# Side-chain swaps in a minibinder against a bacterial ATP-binding protein

We began with a 68-residue minibinder that laid its first two helices across a largely helical surface of its target, an ATP-binding protein from Enterobacterales.

Starting design: MSKKELEFALALVKLFLDFLDMFKEMDDEDFEDLIDYIKKLASKSNSPGFKELYKALKEIYKEKKKKR

Target, possibly a single domain of the full protein: MNPGSGTRRLLPDNVALHYTGFFSAHNITAMGEVIKAFLENQQAPVSVRRRLFSSFVEIVQNILRYSQDSRAMIHADQDFRFGTVTLHMEGDNYVLESSNQVDEAACEQLRHWLDVLRTMSNEEIKQAYRAGLRTESPATSRGANIGLLTLARDVSEPLEYELRPLASRGYATFWLKATIHQD

In silico complex, binder last:
């Protein structure tokens, strides 16, 4: 019913990484190093490490591409790439979560892509991912979102997301949760 | 591409390089998918870092196949 509600509001006991703030090249690199060390200490299988790494890269790119801070009205010329990234364990499963604000246009585009993604089988996701890698994207107004397809291919449970409107008109919080099984 | 965008692209390339030893242990299908993914990133970016990463991954894959 509400699979992510407890974890979205609480810090789990086995948190490996929690970062809330502005995303710079330096702290992105530092977060990657923390993730790598954690996976080594957990002796995670190579397939898990690859999927979690790819998911982290796509989440960071999402924040860098779509993050819009509703407080940007204070200083319009500032480059605000603000967000939250959390890596923790739920039982034996690796859980990567992110949260950032998006404006109305990004929210509509994300909802469209995610609604389409939700209707796809795992096989359809794999085929769409490979098509997006090997050929030019179809010349359509919707376009393929290789980042969301990468996340959808790599998760062990359906990619979880929420777009929740903020009191600031036109802004929403975009939350993602990627769960990767130990196998 | 702005200077900040280039800095972020280089950071992502650095992340891939930091994980490279782990990627060498991948099976062939996963490694081929990684190479194709980096190729896609290189084609979308003006960053020479992704292009050099793509070239390096192809050489590593070639060496990996020779050891079988």
């Amino acid at each position: 019913m509400n699979p992510g509600s407890g974890t979205r509001r609480l810090l789990p006991d086995n948190v490996a990484l929690h970062y809330t703030g502005f995303f710079s090249a330096h702290n992105i690199t530092a977060m990657g190093e923390v993730i790598k060390a954690f996976l080594e200490n957990q002796q995670a299988p190579v397939s898990v490490r690859r999927r979690l790494f790819s998911s982290f890269v796509e989440i960071v790119q999402n924040i860098l591409r779509y993050s819009q801070d509703s407080r940007a009205m204070i200083h319009a010329d500032q480059d605000f790439r603000f967000g939250t990234v959390t890596l923790h364990m739920e039982g034996d499963n690796y859980v990567l979560e992110s949260s950032n604000q998006v404006d109305e246009a990004a929210c509509e585009q994300l909802r469209h892509w995610l609604d389409v993604l939700r209707t796809m089988s795992n096989e359809e996701i794999k085929q769409a991912y490979r098509a997006g890698l090997r050929t030019e994207s179809p010349a359509t107004s919707r376009g393929a979102n290789i980042g969301l397809l990468t996340l959808a291919r790599d998760v062990s449970e359906p990619l979880e997301y929420e777009l929740r409107p903020l009191a600031s008109r036109g802004y929403a919080t975009f939350w993602l949760k990627a769960t990767i099984h130990q196998d | 591409m702005s200077k900040k965008e280039l800095e972020f692209a280089l950071a992502l390339v650095k992340l891939f390089l930091d994980f490279l030893d782990m990627f060498k242990e991948m099976d062939d299908e996963d490694f081929e998918d990684l190479i194709d993914y980096i190729k896609k990133l290189a084609s979308k970016s003006n960053s020479p870092g992704f292009k050099e990463l793509y070239k390096a991954l192809k050489e590593i894959y070639k060496e990996k196949k020779k050891k079988r």

On the binder's first helix, Leu15, Phe16, Phe19 and Phe23 gathered around target Phe53. The second helix paired acidic side chains with target arginines, and its Tyr37 hydrogen-bonded to target Glu58.

Every structure and every effect on binding here came from computation, not experiment. Each variant was built from, and compared with, the best design so far, which we'll call the working design.

## Lys4→Gln

Swapping binder Lys4 for glutamine was predicted to be tolerated. Near the start of the first helix, lysine had only grazed target Asp79, whereas glutamine rested against it and hydrogen-bonded to its backbone. Elsewhere, binder Glu29 lost its salt bridge to target Arg130, perhaps offsetting that gain. Lysine stayed.

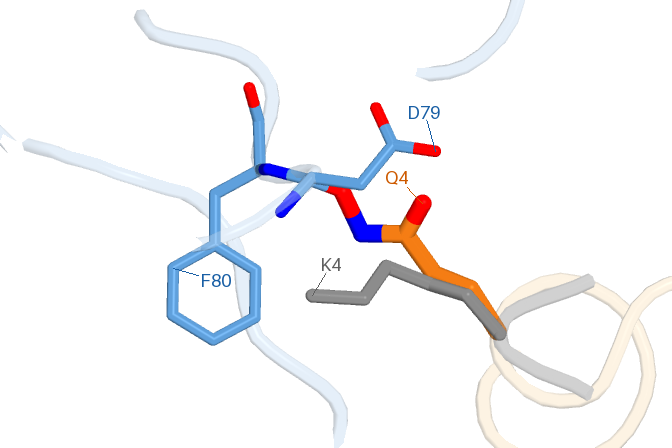
Lys4→Gln beside target Asp79 and Phe80, with the old side chain gray, the new one orange and target residues blue. These views use one predicted model apiece and draw its polar contacts as dashes; the text counts only contacts that most of the models share.

## Asp30→Asn

The predicted effect of Asp30→Asn, in the binder's second helix, was neutral. Aspartate had formed a salt bridge with target Arg50, and the uncharged amide lay against target Ser47 instead. That charge pair therefore seemed dispensable, though the working design kept it.

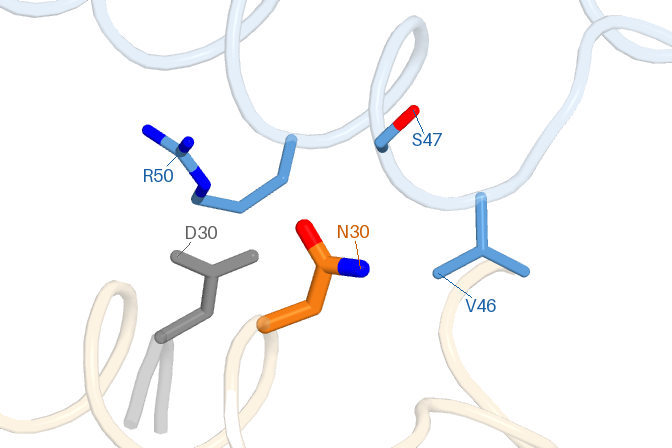
Asp30→Asn with target Val46, Ser47 and Arg50.

## Ala56→Leu

In the binder's third helix, Ala56→Leu was predicted to be advantageous, and it entered the working design. Neither residue touched the target consistently, so the contacts did not explain the gain. Leucine may have improved the binder's own packing.

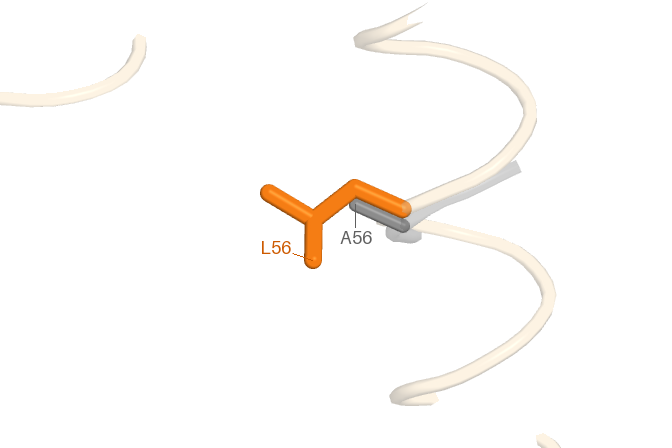
Ala56→Leu, with no target residue near enough to be drawn.

## Leu12→Pro

Leu12→Pro had a strongly negative predicted effect and was discarded. Leucine had leaned on target Gln61, but with proline the binder could not be placed reliably at all. Proline lacks the backbone NH that a helix uses for hydrogen bonding, so it probably disrupted the first helix.

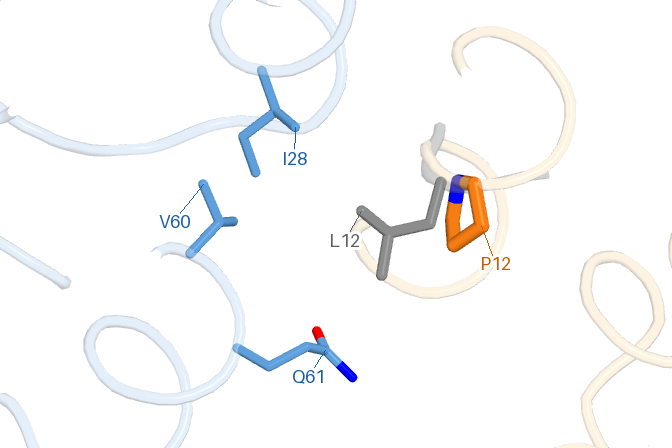
Leu12→Pro with target Ile28, Val60 and Gln61.

## Asp36→Thr

Asp36→Thr, on the second helix, was predicted to make little difference. Both side chains sat against target Leu133, so trading the charge for a small polar group apparently offered that greasy neighbor little. Aspartate remained.

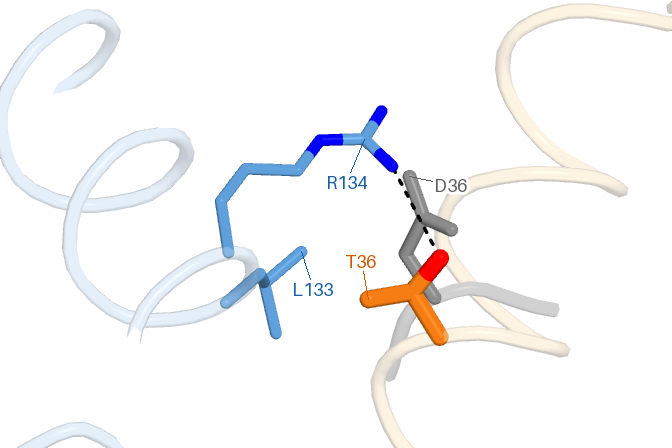
Asp36→Thr beside target Leu133 and Arg134.

## Lys4→Asn

Asparagine in place of binder Lys4 was predicted to be tolerated, without benefit. It preserved lysine's contact with target Asp79 and added a hydrogen bond to that residue's backbone. Meanwhile, binder Phe8 left target Phe23, Ser24 and Ala25 and met target Gln61. The swap was not kept.

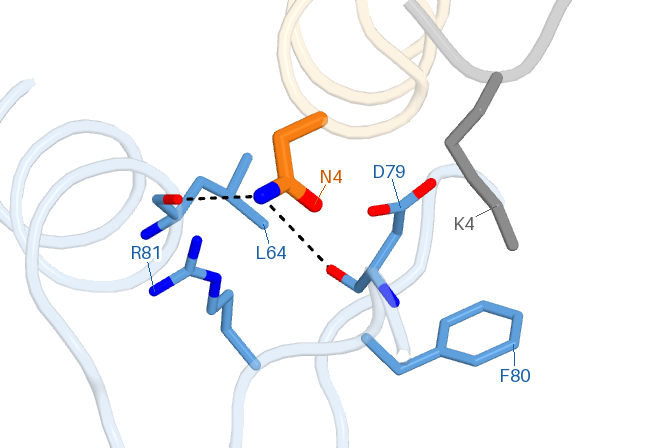
Lys4→Asn, with the old binder overlaid on the new pose, near target Leu64, Asp79, Phe80 and Arg81.

## Glu29→Thr

For Glu29→Thr, the prediction hardly moved, and glutamate stayed. Its salt bridge from the second helix to target Arg130 gave way to a glancing touch. Ion pairs near a surface compete with water, which may be why losing this one cost so little.

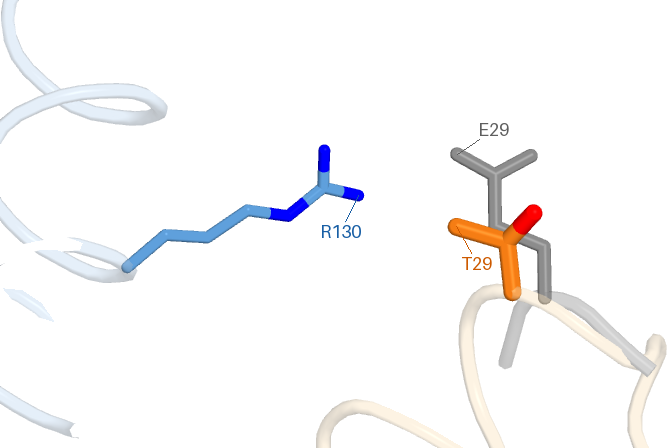
Glu29→Thr beside target Arg130.

## Phe8→Glu

The predicted effect of Phe8→Glu was positive, and this first-helix swap joined Leu56 in the working design. The ring had contacted target Phe23, Ser24, Ala25, Ile28 and Leu64, while glutamate retained only Leu64, so the local contacts did not account for the improvement. Farther along, however, binder Met22 reached target Phe53, and binder Glu25 gained a salt bridge to target Arg49. Removing the ring may have let the helix settle differently.

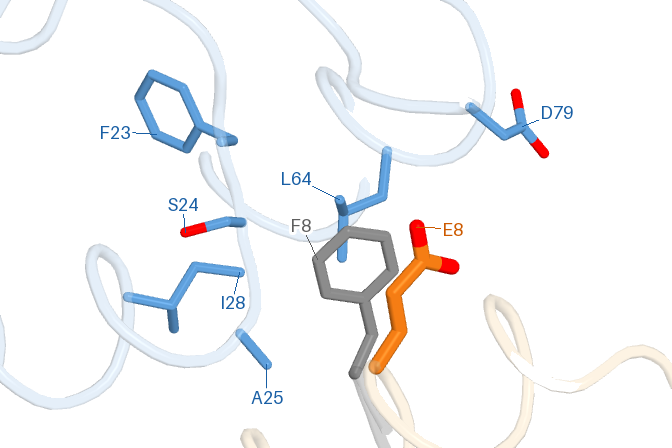
Phe8→Glu among target Phe23, Ser24, Ala25, Ile28, Leu64 and Asp79.

## Ser43→Arg

Ser43→Arg, late in the second helix, was predicted to be neutral and was not adopted. Serine had no lasting contact with the target, and arginine merely brushed target Glu136, presumably too lightly for the opposite charges to matter.

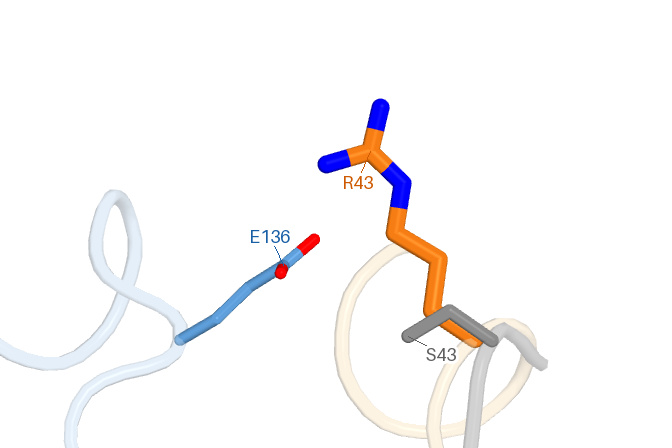
Ser43→Arg near target Glu136.

## Phe16→Trp

Phe16→Trp was predicted to be severely damaging, so phenylalanine stayed. From the first helix, its ring had nestled against target Phe53 and Val57. Tryptophan kept only Phe53, and the salt bridge from binder Glu25 to target Arg49 disappeared. The larger ring probably did not fit this hydrophobic patch.

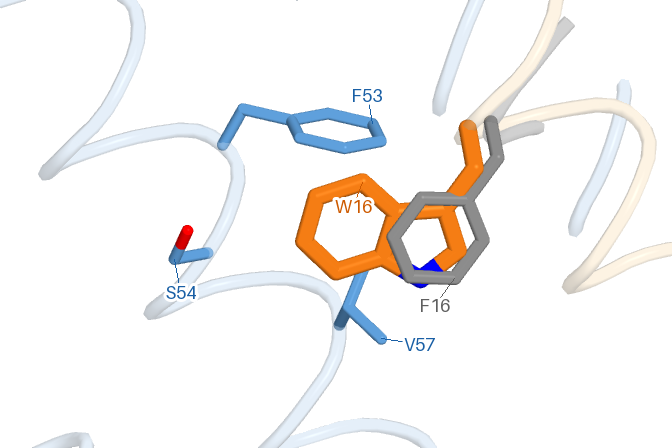
Phe16→Trp with target Phe53, Ser54 and Val57.

## Asp36→Leu

Asp36→Leu was predicted to be advantageous and was carried forward with Glu8 and Leu56. Where aspartate had touched target Leu133, leucine also reached target Arg134. Nearby, binder Tyr37 and Lys40 settled against target Glu58 and Gly132, respectively. Since threonine had earlier removed the charge without benefit, the gain likely came from leucine's larger nonpolar surface.

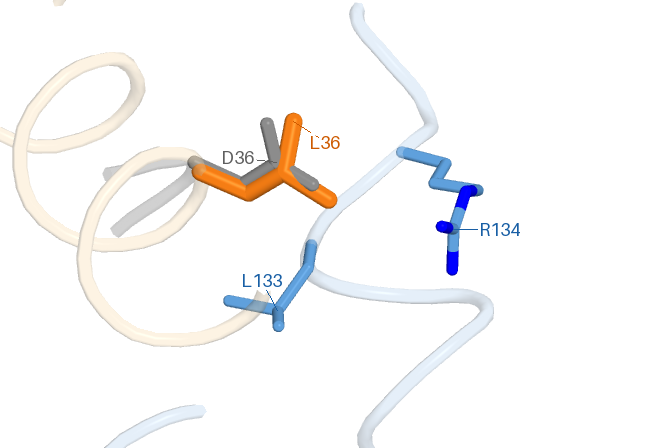
Asp36→Leu beside target Leu133 and Arg134.

## Lys40→Tyr

One helical turn onward, Lys40→Tyr was predicted to be tolerated. Lysine's hydrogen bonds to the backbone of target Gly132 and Thr135 were replaced by packing against target Leu133 and Ile146. It looked like an even trade of polar for nonpolar contact, and lysine remained.

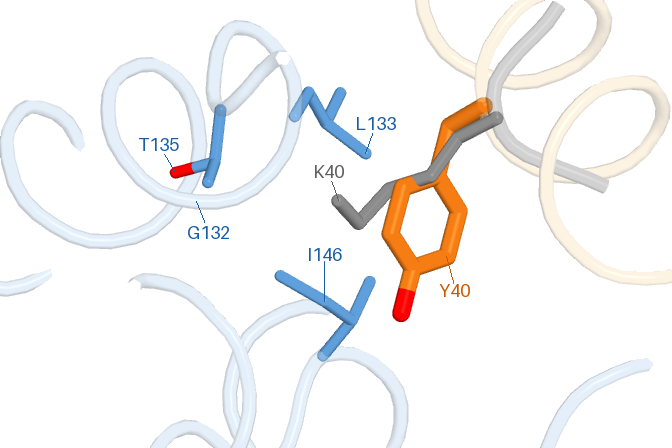
Lys40→Tyr with target Gly132, Leu133, Thr135 and Ile146.

## Tyr37→Val

The predicted effect of Tyr37→Val was large and negative, and the variant was dropped. Tyrosine had stretched from the second helix to hydrogen-bond with target Glu58 and Gln61 while lying against target Leu133. Valine held only the Leu133 contact, suggesting that this site needed the ring's reach, its hydroxyl, or both.

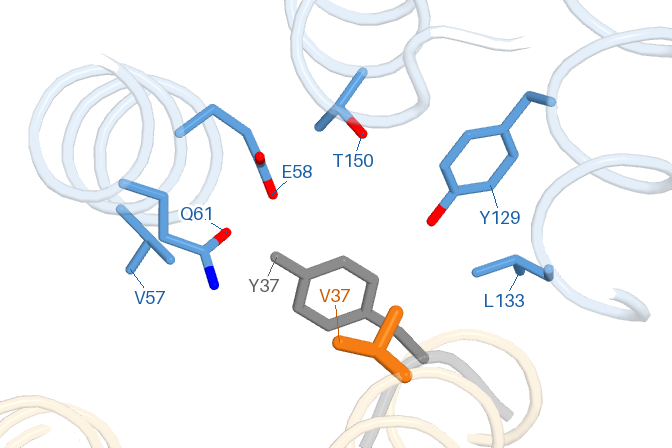
Tyr37→Val among target Val57, Glu58, Gln61, Tyr129, Leu133 and Thr150.

## Ser43→Arg alongside Leu36

With Leu36 now in the binder, Ser43→Arg was again predicted to be neutral. This time arginine formed a salt bridge with target Glu136, which serine had only skimmed, while binder Lys40 stopped packing against target Gly132. The new ion pair brought no net gain, and serine stayed.

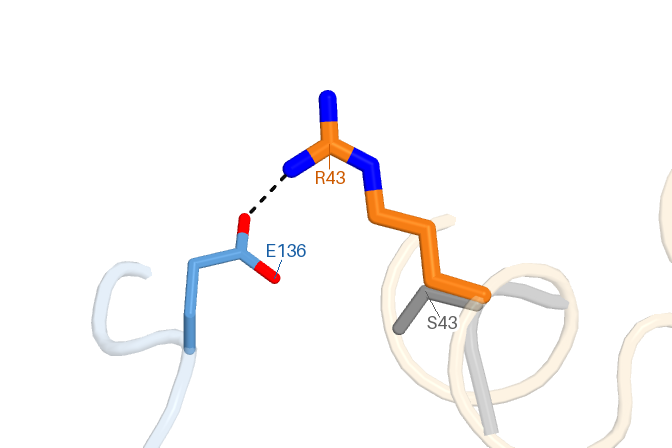
Ser43→Arg beside target Glu136.

## Lys4→Gln alongside Glu8, Leu36 and Leu56

In the updated working design, Lys4→Gln was predicted to be tolerated, and it was not adopted. Lysine now formed a salt bridge with target Asp79 but also sat near the positive target Arg81. Glutamine hydrogen-bonded to the Asp79 backbone instead, so a lost attraction and a relieved repulsion may have roughly canceled.

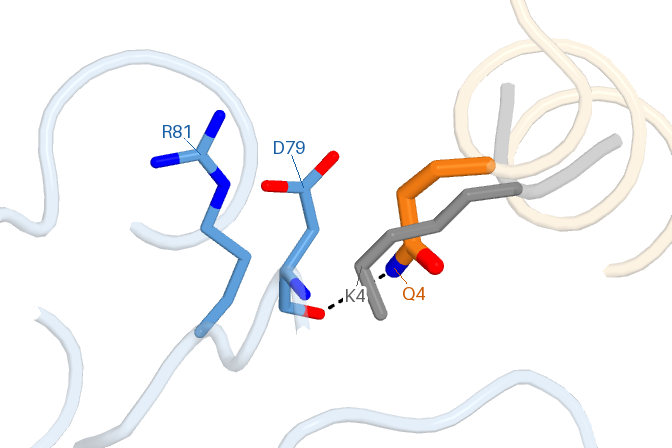
Lys4→Gln with target Asp79 and Arg81.

## Asp18→Val

Asp18→Val, in the first helix, had no appreciable predicted effect. Aspartate had been close to the like charge of target Glu33; valine rested against that residue and kept the backbone hydrogen bond to target Lys36. However, binder Lys14 lost its salt bridge to target Glu33, possibly erasing any benefit. Aspartate was retained.

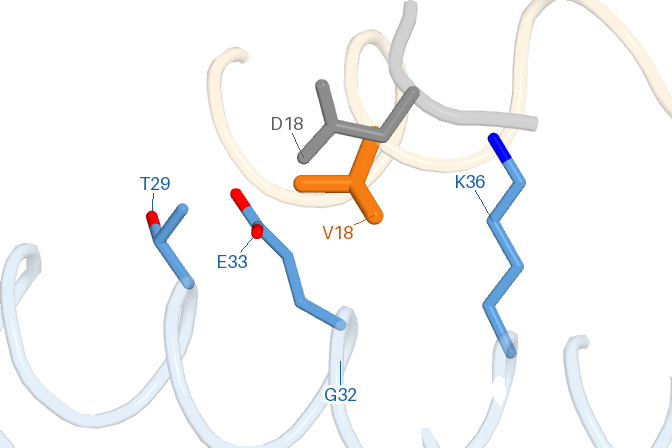
Asp18→Val with target Thr29, Gly32, Glu33 and Lys36.

## Phe8→Glu, Asp36→Leu and Ala56→Leu together

The best design carried these three swaps. Relative to the start, their combined predicted effect was strongly positive, and the interface was modelled with confidence.

Final design: MSKKELEEALALVKLFLDFLDMFKEMDDEDFEDLILYIKKLASKSNSPGFKELYKLLKEIYKEKKKKR

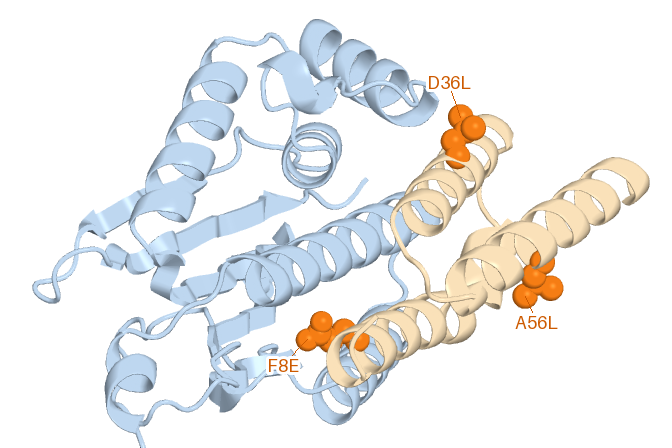
The whole final complex, with the target pale blue, the binder pale orange and side chains that differ from the start as orange spheres.

So what did this target want from a binder? The predictions favored an unbroken first helix presenting hydrophobic side chains around target Phe53 and Val57, with phenylalanine at binder position 16. Binder Leu15, Phe19, Met22 and Phe23 shared that patch, although none was swapped. On the second helix, they favored Tyr37 reaching target Glu58 and Gln61, and a leucine at position 36 against target Leu133 and Arg134. They also preferred glutamate to phenylalanine at binder position 8, and leucine to alanine at 56, for less certain reasons.

The swaps at binder positions 4, 18, 29, 30, 40 and 43 changed little, even when salt bridges were made or broken. What the predictions warned against was proline within the first helix, a bulkier ring at position 16, and a short nonpolar side chain in place of the binder's Tyr37.